Q: How does an antibody hold a surface that mixes small greasy patches with charges of both signs? The target is a DUF4214 domain-containing protein from Pseudomonadota, and the binder is an Fv made of VH and VL.
Target sequence: MATAESISLAQQMYVAYYGRPADPAGLDFWATKFDESDDLTQALSAFGASAEYTDNFGSMTNADLITNLYQQMFNRAPETDGLDFYTARLDSGEATLASIAKQIADGA
Starting design, VH then VL: VH: EVQLVESGGGLVQPGGSLRLSCATSGYTSDKAFSHWMRQAPGKGLEWVAGIFFESGVISHNQRFMDRFTISVDKSTSTAYMQMNSLRAEDTAVYYCARDSAQNTNGLTKREMVWGQGTLVTVSS VL: DIQMTQSPSSLSASVGDRVTITCRASQDILYLLNWYQQKPGKAPKLLIYYASSLASGVPSRFSGSGSGTDYTLTISSLQPEDFATYYCQQNDDTPYTFGQGTKVEIK

Backbone model:
């Protein structure tokens, strides 16, 4: 198994993009990739373009995605100001879904 | 091609006010942040504030939020920064930047355009 | 505020050299790290976002890497037009702070 930091990043990617923890094979693959290099472009491309993501979340608006993160993490809806802020960050491309999931988690 | 033009800079006495404008030419999406950065002569960059065109959501640098207020006019694709109670240390080139993305096949591609800056000089 | 510390503050290099600039954040910024190039008298230009994603029109000799707190900008083969000042910026948490800059000069 890879370092704790790389394992944590892989789990954050899975939760953000798929709404679930990584399966053992996915965790091993991505945690190893993150240990070997900081190839975040490859990971962001793979997670955001995967059939699992597009089949489950591809029709959701960014506001819906943020609301879903809050429901998963806190079992509650976001406050209006938080929803508007994070939606704007996704819409503008300043942040990724994974980074916002971390930011919301860290602020809890 | 998208271009940004800042205006409203100039010489002002301490305690004075200026209103900076950042006009966008060319077609662009309202799903964009307009950011203001500043750079004092011979110094590095400092982020001042940002506003999302579509919703008007604002991100502030707390250092400035009591004196600087930002807004947008979507109908003219223009962002504004009202600067009040100016001090000598506010002397800088002020840049606006427009930050937006295009999502294609689940991939985000960022586009960021900067204006050429407008000089604000606060001096007695 | 998240502190961004660039290293080195300046460097001298020759055309063709490999140049590496580092940026350290005072806390984890989960790859929300931008790199900018600024030439004298000009506005900054975005080179890299998400720590490693190349902005449109930026030559492939530029690359970024890193995660957590430690990030690197690499120019694989320095060209005459690359002599400039380079800034990192985190945009994880407000205020979106910049490093102090790294001036790349002709040797």
């Amino acid at each position: 198994m890879a370092t704790a930091e790389s394992i944590s990043l892989a789990q954050q990617m899975y939760v953000a993009y798929y709404g679930r923890p990584a399966d053992p094979a996915g965790l091993d693959f991505w945690a190893t990739k993150f240990d070997e290099s900081d190839d975040l472009t490859q990971a962001l491309s793979a997670f955001g373009a995967s059939a699992e993501y597009t089949d489950n979340f591809g029709s959701m608006t960014n506001a819906d995605l943020i609301t879903n993160l809050y429901q998963q993490m806190f079992n509650r809806a976001p406050e209006t100001d938080g929803l508007d802020f994070y939606t704007a960050r996704l819409d503008s491309g300043e942040a990724t879904l994974a980074s916002i999931a971390k930011q919301i988690a860290d602020g809890a | 091609e998208v271009q940004l033009v800042e205006s409203g800079g100039g010489l002002v006495q301490p305690g004075g006010s200026l209103r900076l404008s950042c006009a966008t030419s060319g077609y662009t999406s309202d799903k964009a942040f307009s950011h203001w950065m500043r750079q004092a002569p011979g110094k590095g960059l400092e982020w001042v504030a940002g506003i999302f065109f579509e919703s008007g959501v604002i991100s502030h640098n707390q250092r400035f939020m009591d004196r600087f207020t930002i807004s947008v006019d979507k109908s003219t694709s223009t962002a504004y920064m009202q600067m009040n109670s100016l001090r000598a240390e506010d002397t800088a080139v002020y840049y606006c930047a427009r930050d937006s993305a295009q999502n294609t096949n689940g991939l985000t591609k960022r586009e960021m355009v900067w204006g050429q800056g407008t000089l604000v000089t606060v001096s007695s | 505020d998240i502190q961004m510390t660039q290293s080195p503050s300046s460097l001298s290099a020759s055309v063709g050299d490999r140049v590496t600039i580092t940026c350290r954040a005072s806390q984890d910024i989960l790859y929300l790290l931008n790199w900018y190039q600024q030439k004298p008298g000009k506005a900054p230009k975005l080179l890299i976002y998400y720590a490693s994603s190349l902005a449109s029109g930026v030559p492939s000799r530029f690359s970024g890497s890193g995660s957590g707190t430690d990030y690197t900008l690499t120019i694989s083969s320095l060209q005459p037009e690359d002599f400039a000042t380079y800034y990192c910026q985190q945009n994880d948490d407000t205020p979106y702070t910049f490093g102090q800059g790294t001036k790349v000069e002709i040797k």

A: It has to bury nonpolar side chains without stranding polar groups or setting like charges against each other. The site is mostly helical: target L9, L40, L44 and A88 offer greasy contact, E5, D91 and E94 are acidic, and R89 and K102 are basic. In the starting design, VH K31 forms a salt bridge with D91 and VH F33 packs around A88, while VH D99 sits uncomfortably near E94, acid against acid. On the other chain, VL L30, Y31 and Y50 cover the greasier side. Numbering is sequential along each chain. All structures here are computed, and each ranking reflects how a structure prediction model scores that mutant's interface; nothing is measured.

Q: The first mutant carries VH F52L in CDR-H2 and VH A101P in CDR-H3. How does it rank?

A: Far worse than the parent, which stays the starting design. F52 packs on target A88 and D91, and A101 shares a backbone-to-backbone H-bond with S92. The mutant's binding pose is too uncertain to read new contacts from. Leucine is smaller and not aromatic, and proline lacks a backbone N–H, so either mutation could plausibly contribute.

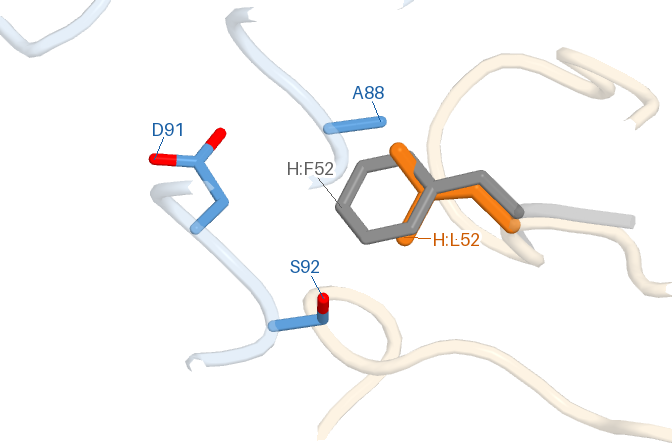
VH F52L, with the mutant laid onto the parent's pose: old side chain gray, new one orange, and target A88, D91 and S92 blue. The close-ups each come from a single predicted structure, whose polar contacts are dashed; the description keeps to bonds found in a majority of the models.

Q: From the same parent, what about VL Y50D in CDR-L2 with VL N91H in CDR-L3?

A: This pair also ranks far worse, and the parent is kept. Y50 packs on L44 and T96 and H-bonds to the backbone of G93; N91 H-bonds to the backbone of E94 and uses its own backbone to reach R89. No reliable pose replaces these. Aspartate gives up the aromatic ring and adds a negative charge near E94, a likely handicap, though N91H may share the blame.

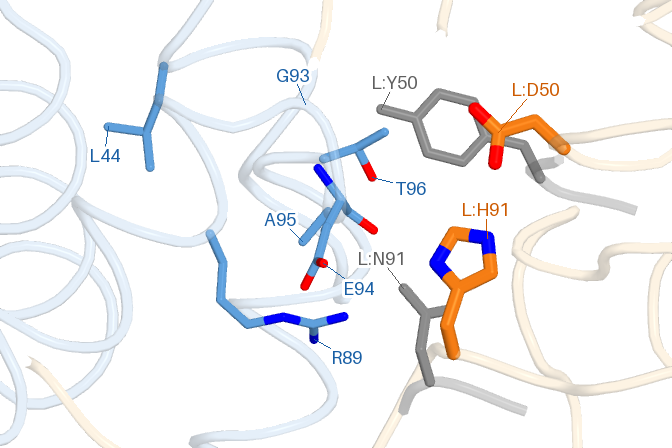
VL Y50D and N91H beside target L44, R89, G93, E94, A95 and T96.

Q: Next come VH E54D in CDR-H2 and VL Y31N in CDR-L1. What happens?

A: The mutant ranks worse, so the parent doesn't change. E54 lies near D91, and aspartate keeps that like-charge pairing. Y31 packs on L40 and T96 and H-bonds to T96; asparagine is polar but has no ring to cover L40. That loss may matter, but the new pose is unsettled and the two mutations aren't separated.

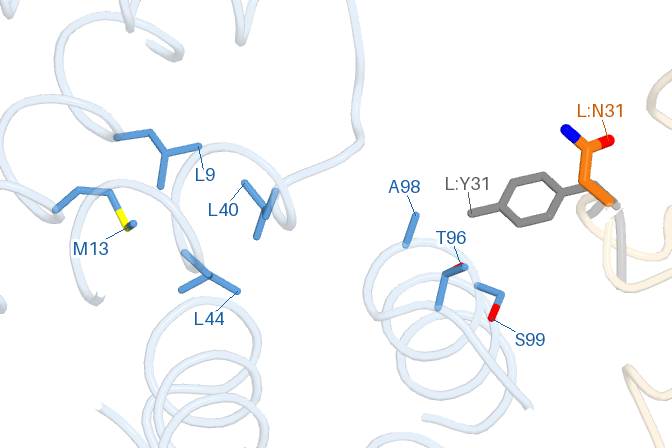
VL Y31N beside target L9, M13, L40, L44, T96, A98 and S99.

Q: Suppose VL Y50 becomes isoleucine, Y50I, alongside VL D93Q in CDR-L3?

A: The prediction is far worse, and the parent stands. D93 only grazes Q103, whereas Y50 has both packing and an H-bond to lose. Isoleucine is greasy but can't H-bond through its side chain, which may be why it fails to stand in for tyrosine. The model gives no dependable pose to confirm that.

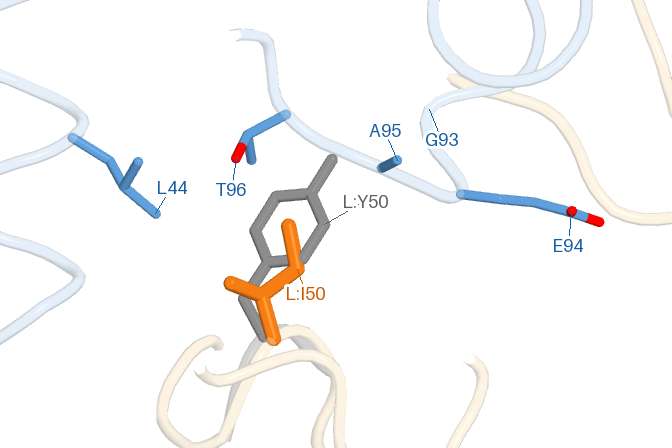
VL Y50I, with the mutant laid onto the parent's pose, beside target L44, G93, E94, A95 and T96.

Q: VH N105P in CDR-H3 and VL A51N in CDR-L2 come together next. Do they matter, away from the main contacts?

A: They rank far worse as a pair, and the parent is retained. N105 makes only slight contact with G48 and A49, and A51 has no steady target contact. The contacts therefore don't explain the drop. Proline's rigidity could disturb the H3 loop, but the mutant's pose is too unclear to show it.

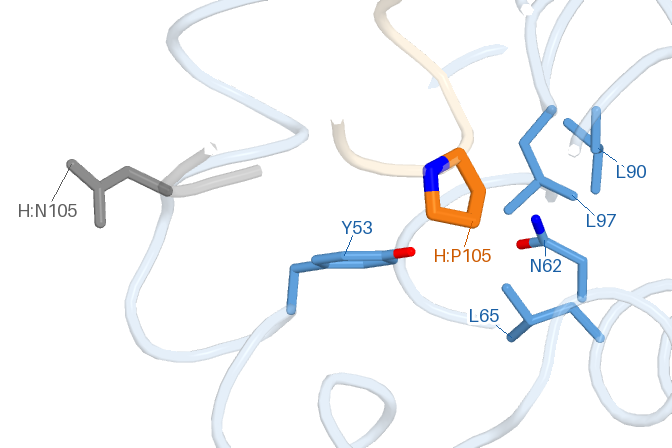
VH N105P, with the mutant laid onto the parent's pose, beside target Y53, N62, L65, L90 and L97.

Q: And VH S59R in CDR-H2 with VL Y50R?

A: Worse than the parent, which carries on. S59 merely brushes F85, so Y50 again has more contact at stake. Arginine is long and charged, and like aspartate and isoleucine it lacks tyrosine's ring and hydroxyl. That shared loss fits all three mutants, although each had a partner and none has a trustworthy pose.

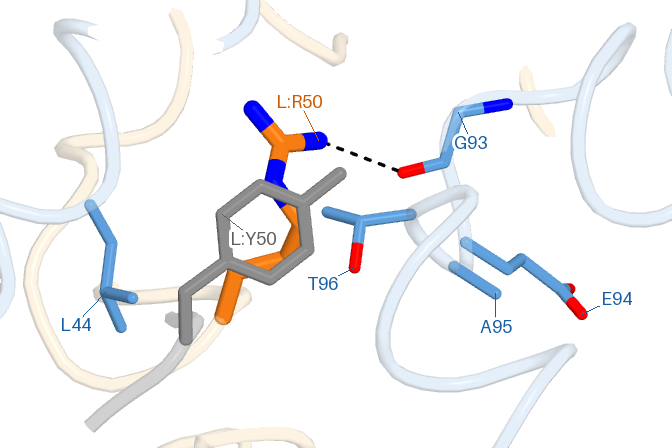
VL Y50R beside target L44, G93, E94, A95 and T96.

Q: Now VH F33W in CDR-H1 is paired with VL L32I in CDR-L1. What does the model say?

A: It ranks this mutant better, and it becomes the parent. F33 packs on A88, R89, S92 and E94; W33 packs on F85, A88 and E94 and adds an H-bond to the backbone of A88. The larger ring with its polar N–H probably helps. VL I32 keeps S99 but gives up A95, so its share is less clear. Some contacts also vanish, including the N91 side-chain H-bond to E94's backbone.

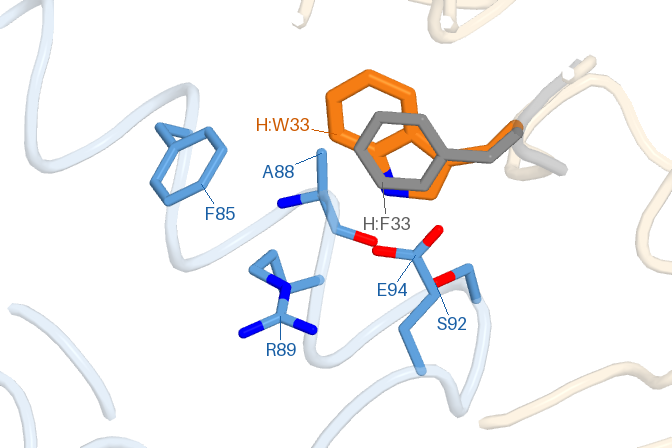
VH F33W beside target F85, A88, R89, S92 and E94.

Q: With W33 and I32 in the parent, how do VH N103G in CDR-H3 and VL Y96R in CDR-L3 fare?

A: Far worse, so that parent holds. N103 has no steady target contact before or after. Y96 packs on R89; R96 instead forms a salt bridge with E94, while VH H35 loses its own H-bond to E94. An added salt bridge is evidently no guarantee. Placing a second positive charge near R89 may cost more than it returns.

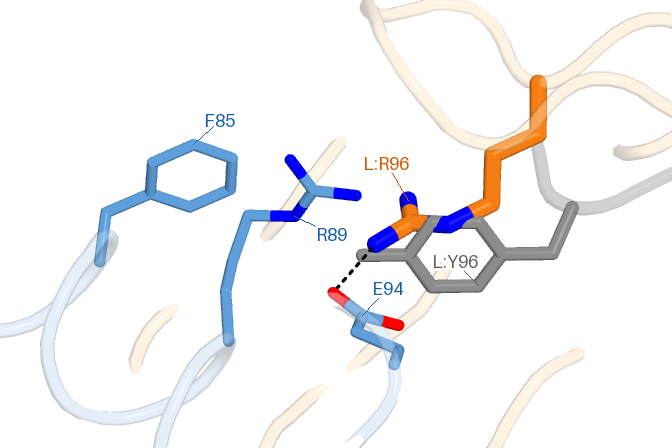
VL Y96R beside target F85, R89 and E94.

Q: What about VH S59K in CDR-H2 with VH G106A in CDR-H3?

A: This mutant ranks far worse, and the parent remains. S59 has only slight contact with F85 and G106 has none that persists, so the contacts leave the size of the fall unexplained. The predicted pose is also too vague to interpret.

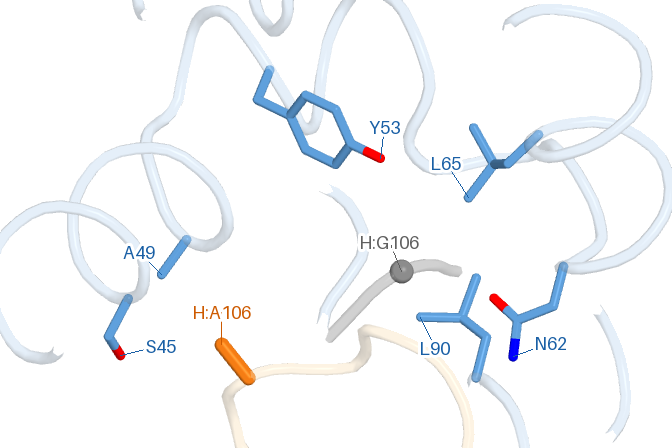
VH G106A, with the mutant laid onto the parent's pose, beside target S45, A49, Y53, N62, L65 and L90.

Q: VH W33N and VL S53Q, in CDR-H1 and CDR-L2, are next. What is the result?

A: Far worse again, with no change of parent. W33 packs on F85, A88 and E94 and H-bonds to A88's backbone, whereas S53 touches T41 only lightly. Asparagine is small and polar, so losing the aromatic surface is a reasonable suspect, though S53Q is not ruled out and the new arrangement is unresolved.

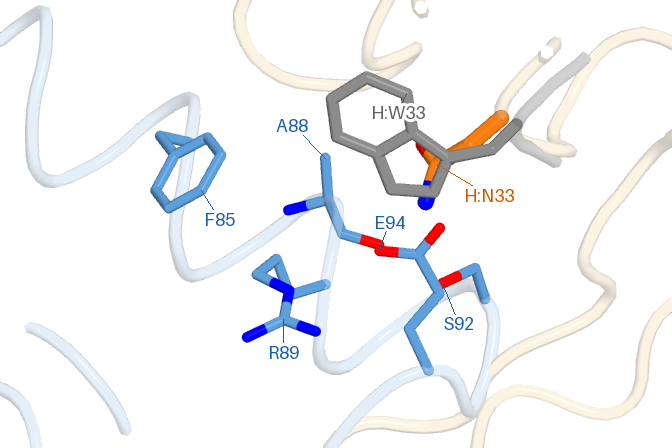
VH W33N, with the mutant laid onto the parent's pose, beside target F85, A88, R89, S92 and E94.

Q: Two CDR-H3 mutations follow, VH N105Y and VH R110M. Where do they rank?

A: They rank far worse, leaving the parent in place. R110 packs on E94, where its positive charge suits the acid; methionine is neutral. N105 has no steady contact in this parent. Losing R110's charge may hurt, but N105Y can't be excluded, and no clear pose emerges.

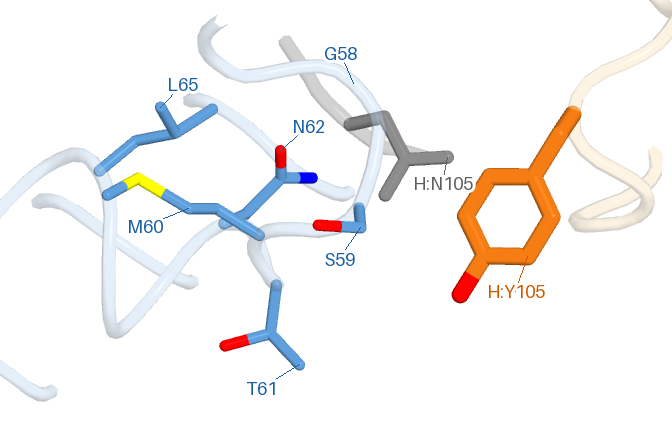
VH N105Y, with the mutant laid onto the parent's pose, beside target G58, S59, M60, T61, N62 and L65.

Q: VH D99N in CDR-H3 and VL D28Q in CDR-L1 each swap an acid for a neutral amide. What follows?

A: The pair ranks better and becomes the parent. D99 faces E94 with like charge; N99 H-bonds to it instead, so relief of repulsion is a likely benefit. D28 gives up packing and a salt bridge with K102, and Q28 H-bonds to E5. Whether that second exchange helps by itself is unknown.

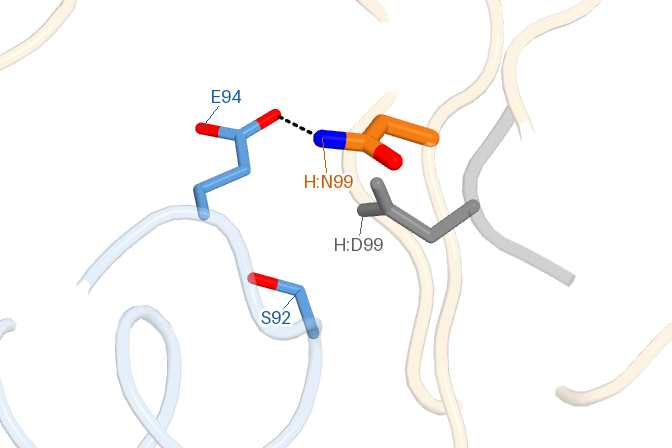
VH D99N beside target S92 and E94.

Q: VH T108L in CDR-H3 is now combined with VL I32L, which restores the original leucine. Does the ranking move?

A: It drops: the mutant is worse, and the parent with N99 and Q28 continues. L32 regains A95 while keeping S99, and residue 108 still only skims G93. Elsewhere, VL Y31 stops packing on T96 and Y96 stops packing on R89. Those losses fit the lower rank, but can't be assigned to one mutation.

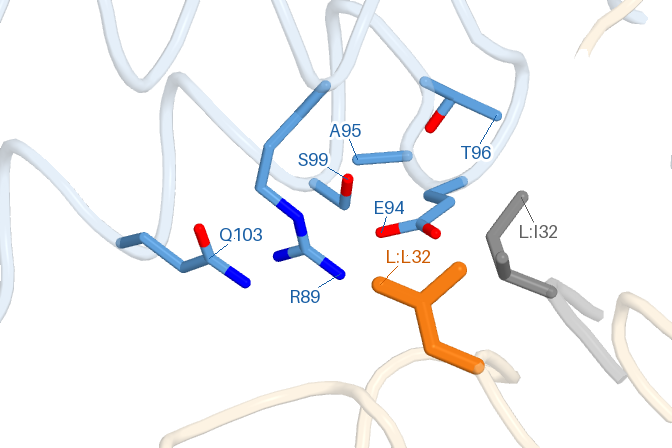
VL I32L beside target R89, E94, A95, T96, S99 and Q103.

Q: What do VH L107I in CDR-H3 and VL D92Y in CDR-L3 do?

A: Together they rank better, giving a new parent. L107 has no steady target contact, and neither does I107. D92 uses its backbone to H-bond R89 and Q103; Y92 keeps the Q103 bond, packs on S99 and Q103, and adds a side-chain H-bond to Q103's backbone. Tyrosine's ring and hydroxyl plausibly account for much of the gain.

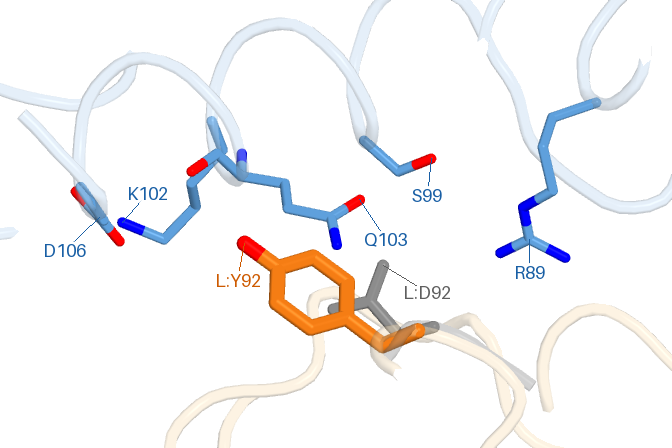
VL D92Y beside target R89, S99, K102, Q103 and D106.

Q: On that parent, how do VH A101I in CDR-H3 and VL L30D in CDR-L1 rank?

A: Worse, and the parent is unchanged. I101 gains packing on S92 and G93. L30 packs on L9, A98, S99 and K102; D30 keeps only the last two and H-bonds to Q12. A charged side chain is a poor replacement beside L9 and A98, which may outweigh the gains.

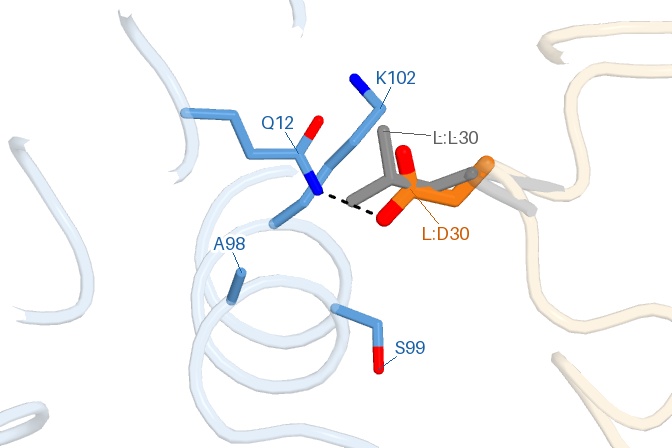
VL L30D, with the old binder laid onto the new pose, beside target Q12, A98, S99 and K102.

Q: VL L30D returns, this time with VL N91T in CDR-L3. Is the picture different?

A: No, this mutant is also worse, and the parent persists. T91 preserves the backbone H-bond to R89. D30 again trades L9 and A98 for an H-bond to Q12, and Q28 loses its H-bond to E5. The repeated loss of greasy contact remains the simplest explanation.

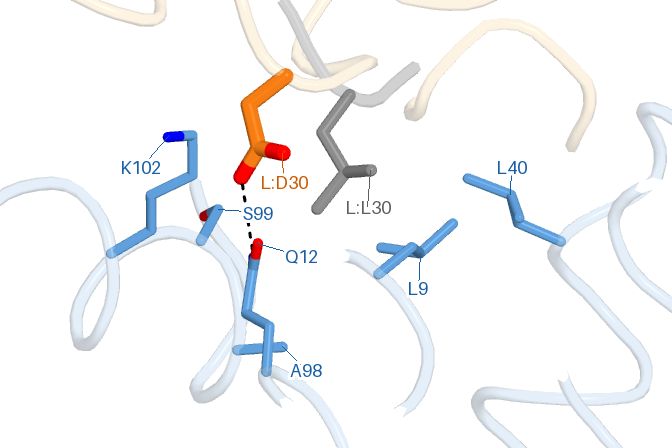
VL L30D beside target L9, Q12, L40, A98, S99 and K102.

Q: VL Y31W in CDR-L1 and VL Y92L in CDR-L3 remove two tyrosines. What is the verdict?

A: Far worse than the parent, which stays. W31 still packs on L40 and L44 but loses T41, T96 and the H-bond to T96. L92 keeps packing on Q103 but loses S99 and the side-chain H-bond. Both mutations remove a hydroxyl, a likely common cost, though their effects can't be divided.

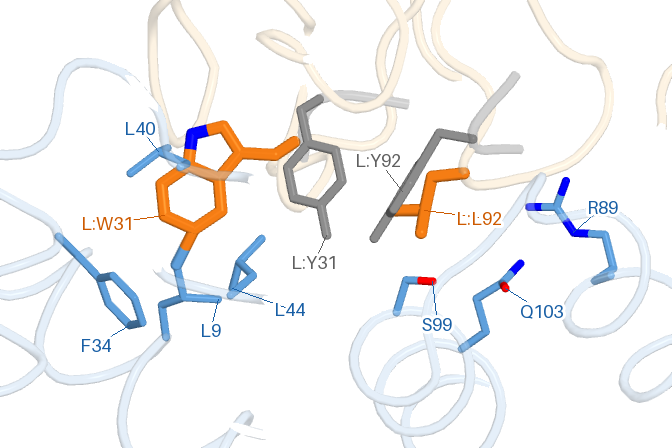
VL Y31W and Y92L beside target L9, F34, L40, L44, R89, S99 and Q103.

Q: And VL L30D with VH T108L in CDR-H3?

A: That ranks worse, and the parent is kept. L108 gains packing on G93, yet D30 loses L9 and A98 once more, here without an H-bond to Q12. The same inference holds: an acid suits this greasy spot poorly.

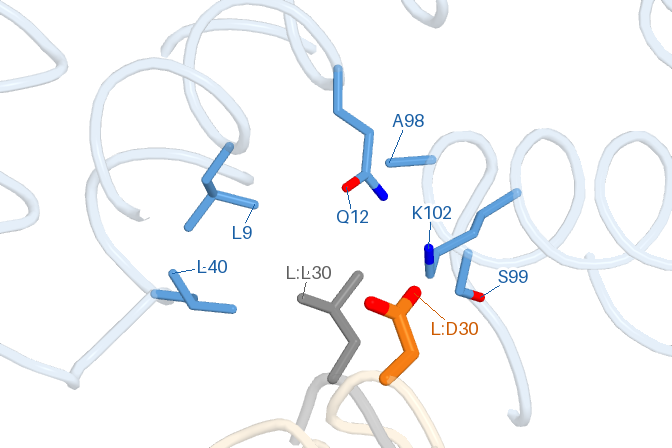
VL L30D beside target L9, Q12, L40, A98, S99 and K102.

Q: Which design finishes on top?

A: The mutant that brought in VH L107I and VL D92Y. It also carries VH F33W and D99N and VL L32I and D28Q, and it is predicted to rank far better than the start.
Best design, VH then VL: VH: EVQLVESGGGLVQPGGSLRLSCATSGYTSDKAWSHWMRQAPGKGLEWVAGIFFESGVISHNQRFMDRFTISVDKSTSTAYMQMNSLRAEDTAVYYCARNSAQNTNGITKREMVWGQGTLVTVSS VL: DIQMTQSPSSLSASVGDRVTITCRASQQILYILNWYQQKPGKAPKLLIYYASSLASGVPSRFSGSGSGTDYTLTISSLQPEDFATYYCQQNYDTPYTFGQGTKVEIK

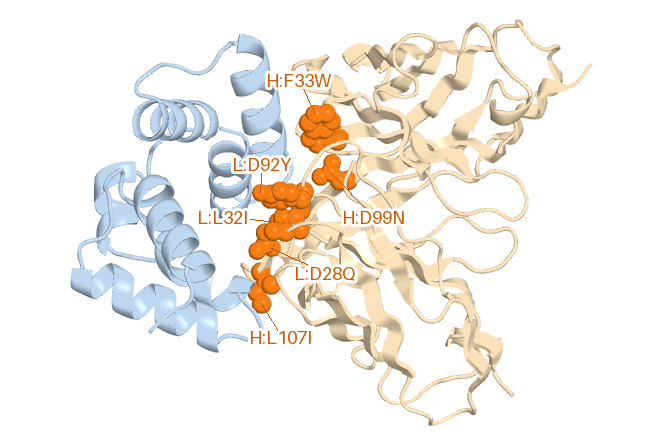
The whole final complex, target pale blue and binder pale orange, with side chains that differ from the start shown as orange spheres.

Q: So what does this target want from a binder?

A: The predictions favor aromatic side chains that can also H-bond. At VH 33, tryptophan suits the A88 region, while asparagine appears in a far worse mutant. VL 50 and 31 favor tyrosine: every replacement tried there ranks lower, always with a partner mutation. VL 92 favors tyrosine over aspartate or leucine, with the same caution.

VL 30 calls for a greasy side chain against L9 and A98; aspartate ranks worse in all three pairings. Near E94, a neutral amide at VH 99 looks preferable to an acid, and keeping R110 seems prudent. VH K31 pairs with D91 throughout, but is never tested. At VL 96, tyrosine against R89 looks safer than arginine.

The evidence is thinner for isoleucine at VL 32 and glutamine at VL 28, since both arrive alongside other mutations. Avoid acids on greasy patches or beside E94, and don't count on a new salt bridge to repay lost packing. Treat CDR-H3 carefully even where it makes little contact: mutants with changes at VH 105 or 106 rank far worse for reasons the contacts don't reveal.